# Edits to a minibinder against a glutaredoxin

The target is glutaredoxin from Sanguibacter gelidistatuariae.

Target sequence: MVGTSAQTNRGDHVTTPTAPALTVTVVTANACHHCHDAIDVLMKNALSYQIDVREVPSSCAEGRELIATHRPPMSPLVLINGEYFSSGRLPRKKLRDYLNAHATPVVVDSDLTPQAARHHG

Starting binder: NLAIIDELRRRAKDAYAKNLVRNTRYWYRRGRDGEREYRMAVRNLMRRLRRVGEPELVELARKLLQ

The predicted pose of the binder on its target:
């Protein structure tokens, strides 16, 4: 058990799975000027960070509930792990800073496992 | 390639792997404008599938890069 399942060198949580993907929910609407841009930006970031991008129409039950709860002044409403992040034009710098601080990188895990998945050789 | 992506979505058991299949489909539909991102998405998917012990799905996903 010593040094295997217990604490990693980075102080990761011992009782929960390491850094699961952040869930980013995008509540879209009809005539949504910024929705396509927001989805595109998030899907690009999903290549570098472990984020799960969910698109939820404001017309469905979940979408209506989220709009009623958060009362965004504009579309799209963007939530990260259920917490309000933005509405309207997705603030790219704010998003980048947030992901840098809170998300697990997808491609930079060389110290996580011994590159075996990529090198097999 | 849409058929392979659909099969991967159906067969993947891991929730994050299913998300990575969604990302792959998104970039595939962008065509030439998303070719680089498509290849990156497929590689990320393969890495996750290998980590969660789905080698048959890794081989299926590899076909998307050919």
């Amino acid at each position: 058990m010593v040094g295997t399942s217990a604490q990693t060198n980075r102080g990761d949580h011992v009782t929960t799975p390491t850094a699961p993907a952040l869930t980013v929910t995008v509540v879209t609407a009809n005539a949504c000027h910024h929705c396509h841009d927001a989805i595109d930006v998030l899907m690009k970031n999903a290549l570098s960070y472990q984020i799960d991008v969910r698109e939820v129409p404001s017309s469905c039950a979940e979408g209506r509930e989220l709009i009623a709860t958060h009362r965004p002044p504009m579309s799209p409403l963007v939530l990260i792990n259920g917490e309000y992040f933005s509405s309207g034009r997705l603030p790219r710098k704010k998003l980048r800073d947030y992901l840098n601080a809170h998300a697990t990188p997808v491609v930079v895990d060389s110290d996580l496992t011994p590159q075996a998945a990529r090198h097999h050789g | 390639n849409l058929a392979i992506i659909d099969e991967l979505r159906r067969r993947a058991k891991d929730a994050y792997a299913k998300n990575l299949v969604r990302n792959t489909r998104y970039w595939y539909r962008r065509g030439r404008d998303g070719e680089r991102e498509y290849r990156m998405a497929v590689r990320n998917l393969m890495r996750r599938l290998r980590r969660v012990g789905e080698p048959e799905l890794v081989e299926l996903a590899r076909k998307l890069l050919q």

All structures and binding outcomes here are computed, with no experimental measurement behind them.

1. Bearing N44F, the binder is predicted to bind far less strongly than the starting design. Asn44, in the binder's third helix, hydrogen-bonds to the backbone of target Leu47. Phenylalanine rests against target Leu47 and Val108 but cannot make that bond. Binder Trp27 gains contact with target Asp40, while binder Asn19 loses its hydrogen bond to the target's Ile51 backbone. The added packing apparently cannot replace these polar anchors, and the start remains the working design.

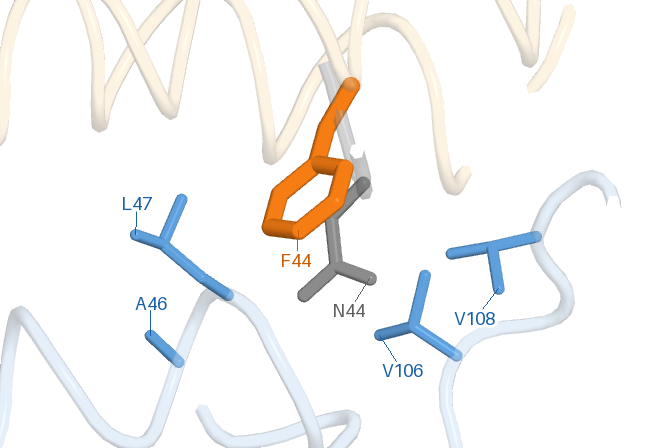
N44F near target Leu47 and Val108, with the old side chain gray, the new one orange and target residues blue. Each close-up shows one of several predicted models, with close polar atoms joined by dashes; the text goes by what most predictions agree on, which may be fewer bonds.

2. The set R22Y, W27D and R50T is predicted to underperform the working design by a wide margin. In the binder's second helix, Arg22 forms a salt bridge with target Asp52, and Trp27 lies across target Met43, Lys44 and Leu47; binder Arg50 has no lasting contact. The variant cannot be placed reliably on the target. Losing a charge pair and putting a carboxylate against a largely nonpolar patch are both plausible causes.

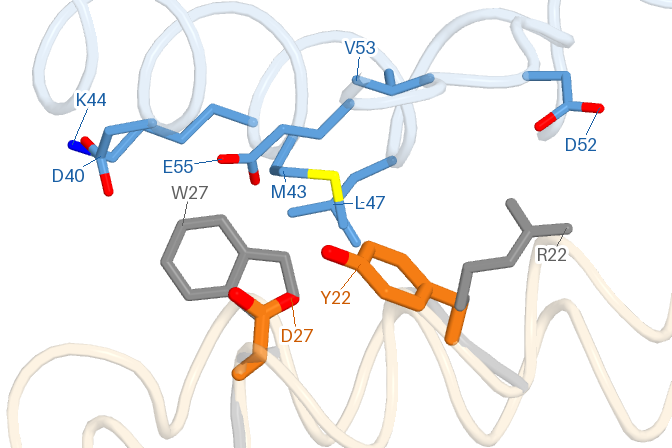
R22Y and W27D laid onto the earlier pose, near target Met43, Lys44, Leu47 and Asp52.

3. The D33S form is predicted to grip the target more tightly. Position 33, in the binder's third helix, makes no persistent target contact as either aspartate or serine, so the contacts do not explain the gain. D33S enters the working design.

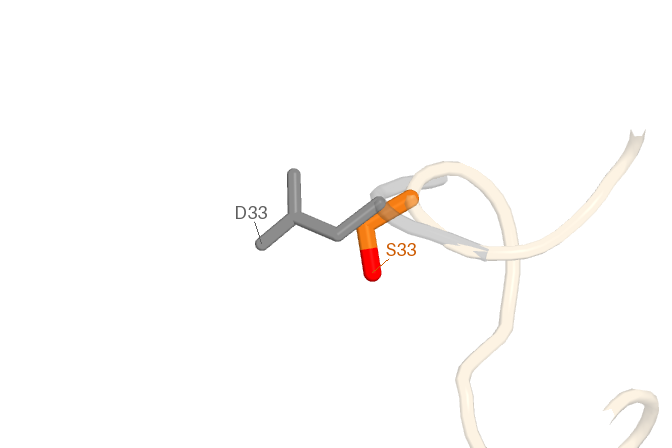
D33S, with no target residue close enough to be drawn.

4. Under N19D, predicted affinity falls sharply. Asn19, in the binder's second helix, hydrogen-bonds to the backbone of target Ile51 and sits against Asp52. Aspartate instead pairs with target Lys94 in a shifted pose, and binder Asn23 loses contact with target Met43. A carboxylate lacks the amide's hydrogen-bond donor and would be repelled by Asp52, which may explain the move. Asn19 stays.

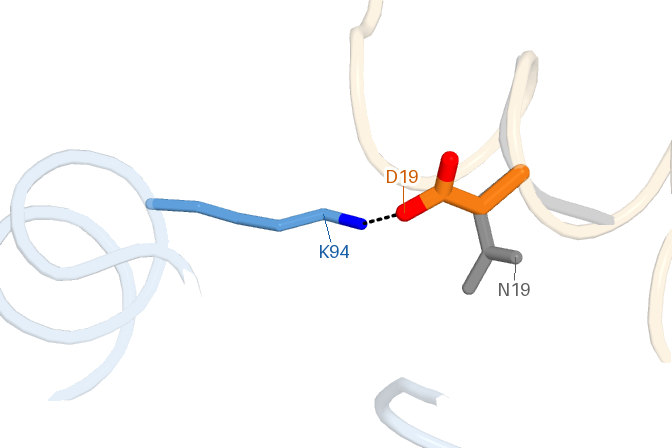
N19D and target Lys94, with the old binder laid onto the new pose.

5. With R22K, R30G and R43I, the binder is predicted to bind less strongly. Binder Arg22 pairs with target Asp52 but lies near the like-charged Arg54. Lysine keeps the salt bridge, avoids that close approach and hydrogen-bonds to the target's Val53 backbone. Glycine at 30 removes a salt bridge to target Asp40, binder Ile43 only grazes target Thr113, and the pose moves. R30G is a reasonable suspect, since glycine also tends to destabilize helices, but it is not tested alone. None of these edits is kept.

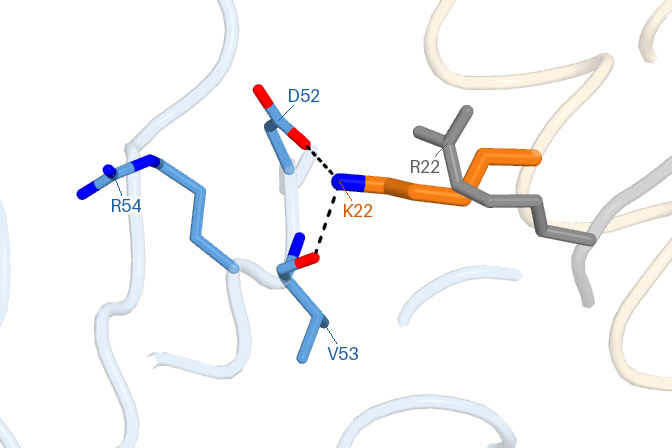
R22K beside target Asp52, Val53 and Arg54.

6. M40I is predicted to roughly match the working design. Methionine and isoleucine at this third-helix position both lean on target Leu47, so either hydrophobic side chain seems adequate. The working design is unchanged.

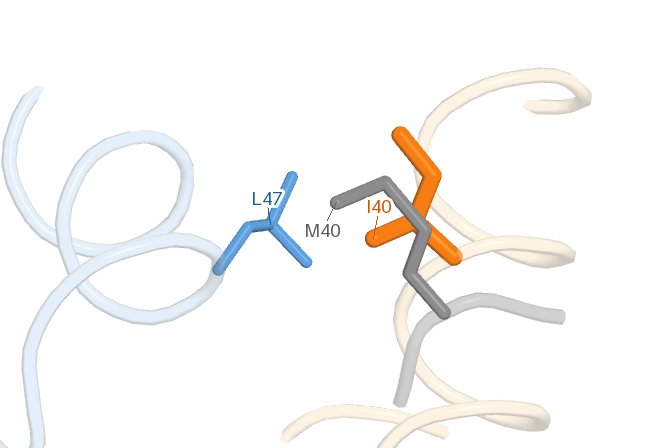
M40I beside target Leu47.

7. The form carrying R22K, N23I and M40I is predicted to grip more tightly. Binder Lys22 again engages target Asp52 and the Val53 backbone without crowding Arg54. In the second helix, Ile23 extends the contact that asparagine made with target Met43 to Ala46, a nonpolar surface suited to an aliphatic side chain. Binder Ile40 stays on target Leu47. The pose adjusts, and binder Trp27 gains a hydrogen bond to the target's Met43 backbone. Since M40I alone is neutral, the gain probably involves position 22, 23 or both. All three edits enter the working design.

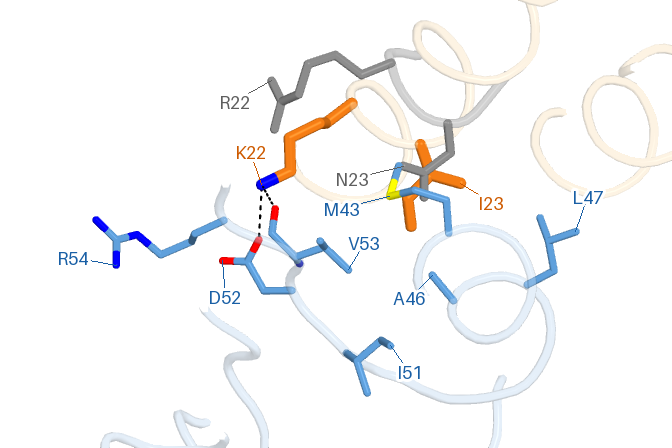
R22K and N23I near target Met43, Ala46, Asp52, Val53 and Arg54.

8. Under W27M, A41S and R47K, predicted affinity goes down. Methionine at binder position 27 touches target Met43, Lys44 and Leu47 but lacks tryptophan's ring and its backbone hydrogen bond. In the third helix, Ser41 brushes target Leu47 as alanine does. Binder Arg47 hydrogen-bonds to the backbone of target Val107 and rests on Val108, whereas lysine turns to a salt bridge with Asp109. The changes at 27 or 47 could each account for the decline, and the set is dropped.

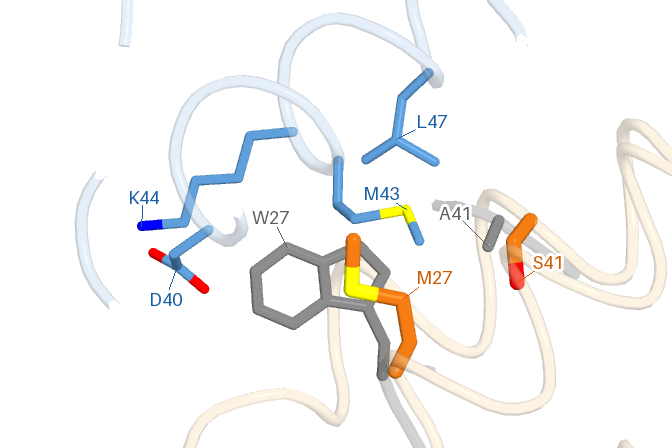
W27M and A41S near target Met43, Lys44 and Leu47.

9. Bearing N19S, W27F and R48K, the binder is predicted to bind with about unchanged strength. Binder Ser19 preserves the bond to the target's Ile51 backbone and adds one to Asp52, suggesting that a small, neutral donor suffices here. Binder Phe27 gives up the hydrogen bond to target Met43 but covers Met43, Lys44 and Leu47. Position 48 remains out of steady contact, and binder Tyr16 picks up target Ala21. The edits are not adopted.

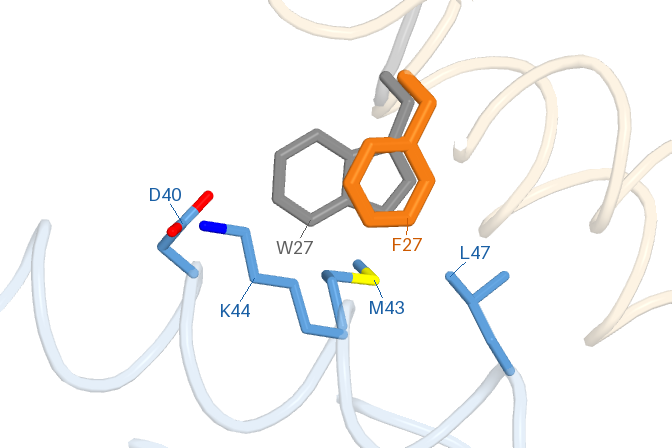
W27F near target Met43, Lys44 and Leu47.

10. E37R is predicted to fall far short of the working design. Glu37, in the binder's third helix, lies against target Lys44 and Leu47. With arginine, no dependable pose emerges. The reversal would bring a positive charge next to Lys44, so repulsion is a likely cause, though greater bulk may contribute. Glu37 is retained.

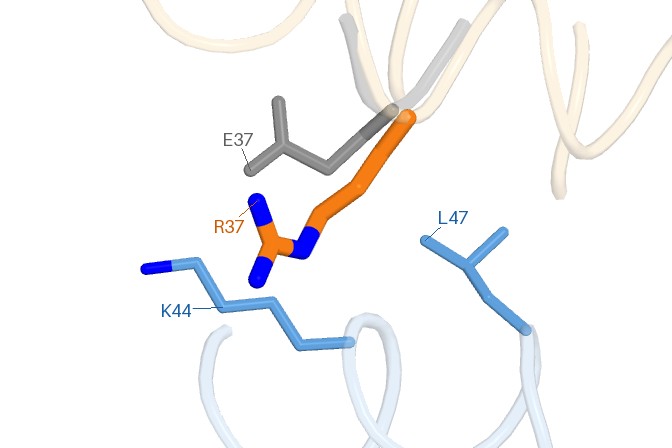
E37R laid onto the earlier pose, beside target Lys44 and Leu47.

11. The form with Y16Q, R29E and R48Q is predicted to grip about as tightly. Tyr16, in the binder's second helix, rests on target Gln50, while glutamine only skims Ala21 and Gln50. Binder positions 29 and 48 have no stable contact before or after. The tyrosine contact thus appears to contribute little, and the working design stands.

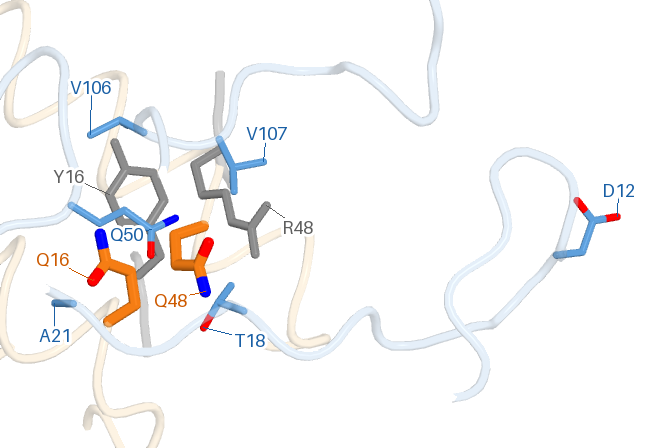
Y16Q and R48Q, with target Ala21, Gln50, Val106 and Val107 among the residues drawn.

12. Under Y26A, predicted affinity drops. Tyr26, in the binder's second helix, lays its ring on target Ile39 and Met43 and hydrogen-bonds to Asp40. Alanine scarcely reaches Met43, and the pose shifts. Tyrosine seems to suit this mixed surface by supplying both a nonpolar face and a hydroxyl, and it stays.

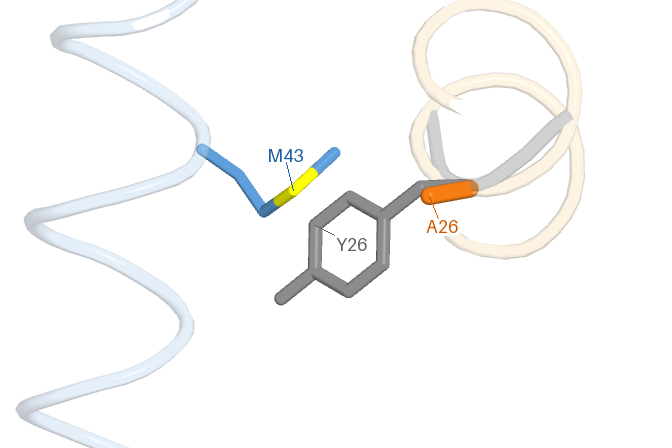
Y26A and target Met43, with the old binder laid onto the new pose.

13. With W27F alone, the binder is predicted to bind about as strongly. Phenylalanine loses the bond to the backbone of target Met43, keeps contact with Met43 and Lys44, and adds Leu47. That bond therefore looks dispensable when an aromatic ring still covers the patch. The working design keeps Trp27.

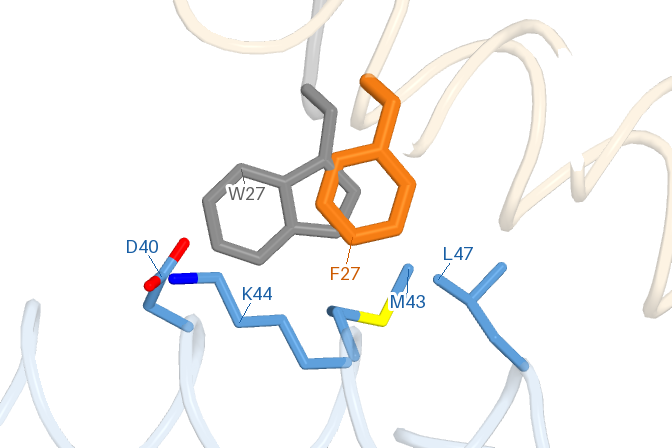
W27F beside target Asp40, Met43, Lys44 and Leu47.

14. The set N19D, E37M and R51V is predicted to underperform the working design severely. It removes the binder's donor near target Ile51, the acid next to target Lys44 and an arginine that just reaches target Val107. The resulting placement is too uncertain to read new contacts. N19D is very damaging alone in variant 4 and may be sufficient here, leaving the other edits unresolved. All are discarded.

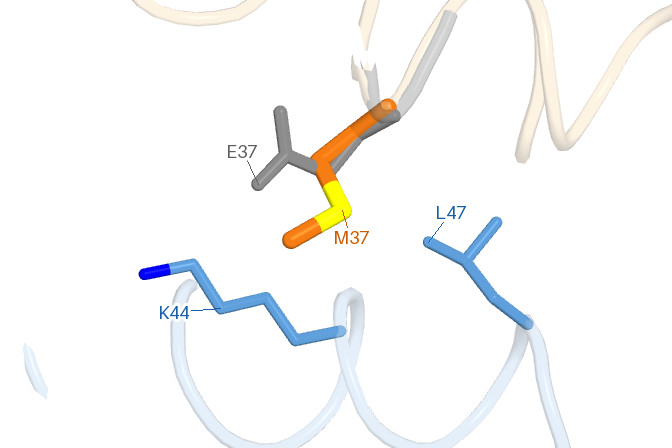
E37M laid onto the earlier pose, beside target Lys44 and Leu47.

15. The form carrying Y16K, Y26E and N44A is predicted to grip far less tightly, and it has no reliable pose. Binder Glu26 would replace a useful ring with a negative charge near target Asp40. Binder Ala44 cannot reproduce asparagine's bond to the target's Leu47 backbone and offers less surface to Val106. Both are likelier causes than the loss of binder Tyr16 from target Gln50, which variant 11 tolerates. The set is not kept.

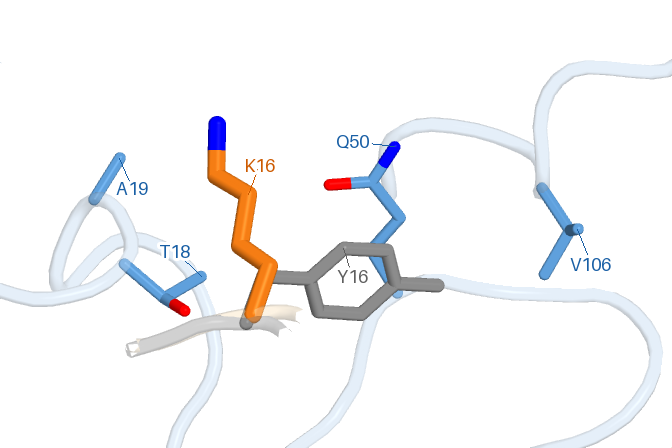
Y16K laid onto the earlier pose, near target Thr18, Ala19, Gln50 and Val106.

16. Under N19F, N44F and R51W, predicted affinity goes down steeply. Binder Phe19 sits against target Pro20, Ile51 and Asp52, and binder Phe44 against target Leu47 and Val106, but both asparagine bonds to the target backbone disappear. So do those from binder Trp27 to target Met43 and binder Arg47 to target Val107. Binder Trp51 finds no steady partner. As in variant 1, nonpolar bulk seems a poor exchange for backbone hydrogen bonds, and the edits are dropped.

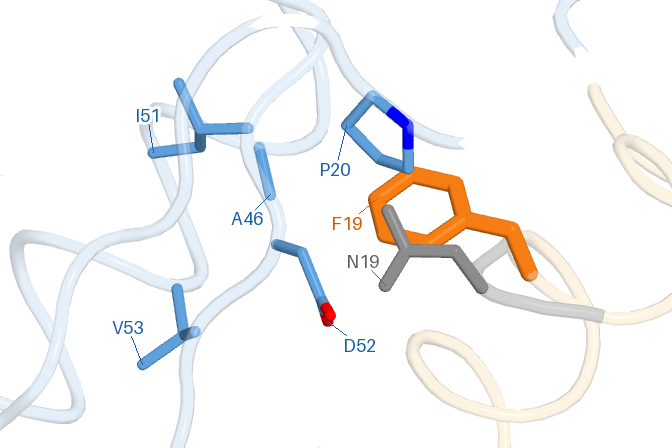
N19F near target Pro20, Ile51 and Asp52.

17. Bearing R48H, the binder is predicted to bind with essentially unchanged strength. Neither side chain holds a target contact from this third-helix position, consistent with the tolerance of lysine and glutamine in variants 9 and 11. Arg48 stays.

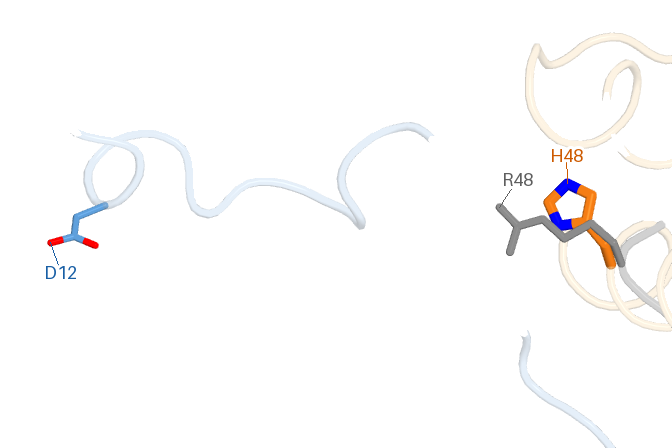
R48H, with target Asp12 drawn.

18. Y16R is predicted to perform about level with the working design. Arginine rests on target Gln50 as tyrosine does, although the pose shifts and binder Arg47 loses its bond to the target's Val107 backbone. Position 16 again appears permissive, and that bond may not be essential. The edit is not adopted.

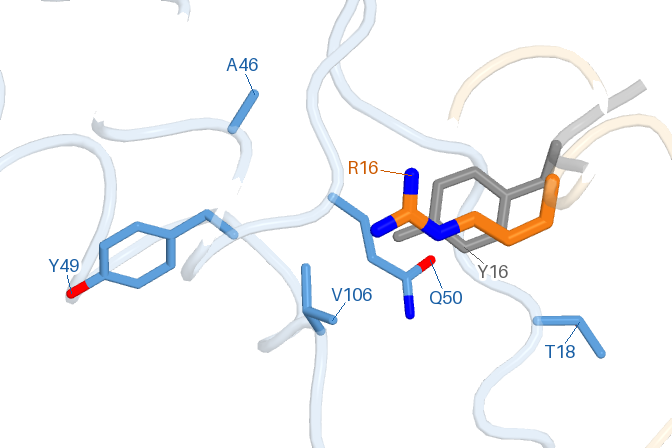
Y16R near target Thr18, Tyr49, Gln50 and Val106.

The best design is variant 7, which carries R22K, N23I, D33S and M40I. It has a confidently modelled interface and is predicted to bind far better than the start.

Final binder: NLAIIDELRRRAKDAYAKNLVKITRYWYRRGRSGEREYRIAVRNLMRRLRRVGEPELVELARKLLQ

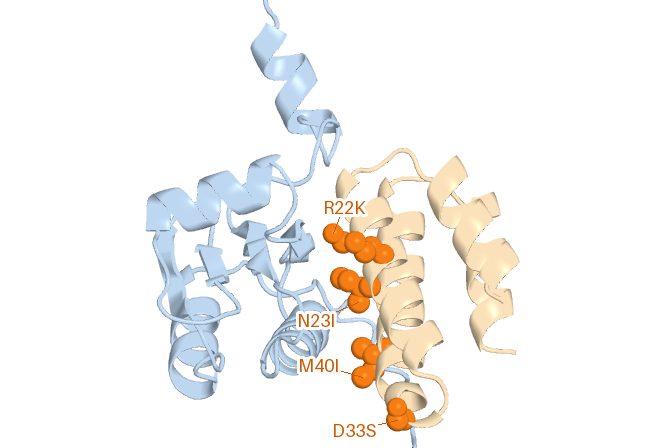
The final complex, with the target pale blue, the binder pale orange and side chains that differ from the start as orange spheres.

The predictions favor a binder that covers the target's helical patch of Ile39, Met43, Ala46 and Leu47 with hydrophobic side chains. On the binder, this means tyrosine at 26, tryptophan or phenylalanine at 27, and isoleucine or methionine at 40. Isoleucine at 23 also fits, though its benefit is not separated from that of Lys22.

Around this patch, they favor small, neutral hydrogen-bonding residues facing the target backbone: asparagine or serine at binder position 19 for Ile51, and asparagine at 44 for Leu47. Charges are best kept complementary, with binder Lys22 at target Asp52, binder Arg30 at target Asp40 and binder Glu37 near target Lys44, although the evidence for 22 and 30 comes from combined edits. Serine is preferred to aspartate at binder position 33 for reasons the contacts do not reveal, while 16 and 48 accept several residues. The changes most clearly disfavored are an acid at 19, phenylalanine at 44, arginine at 37 and loss of the ring at 26.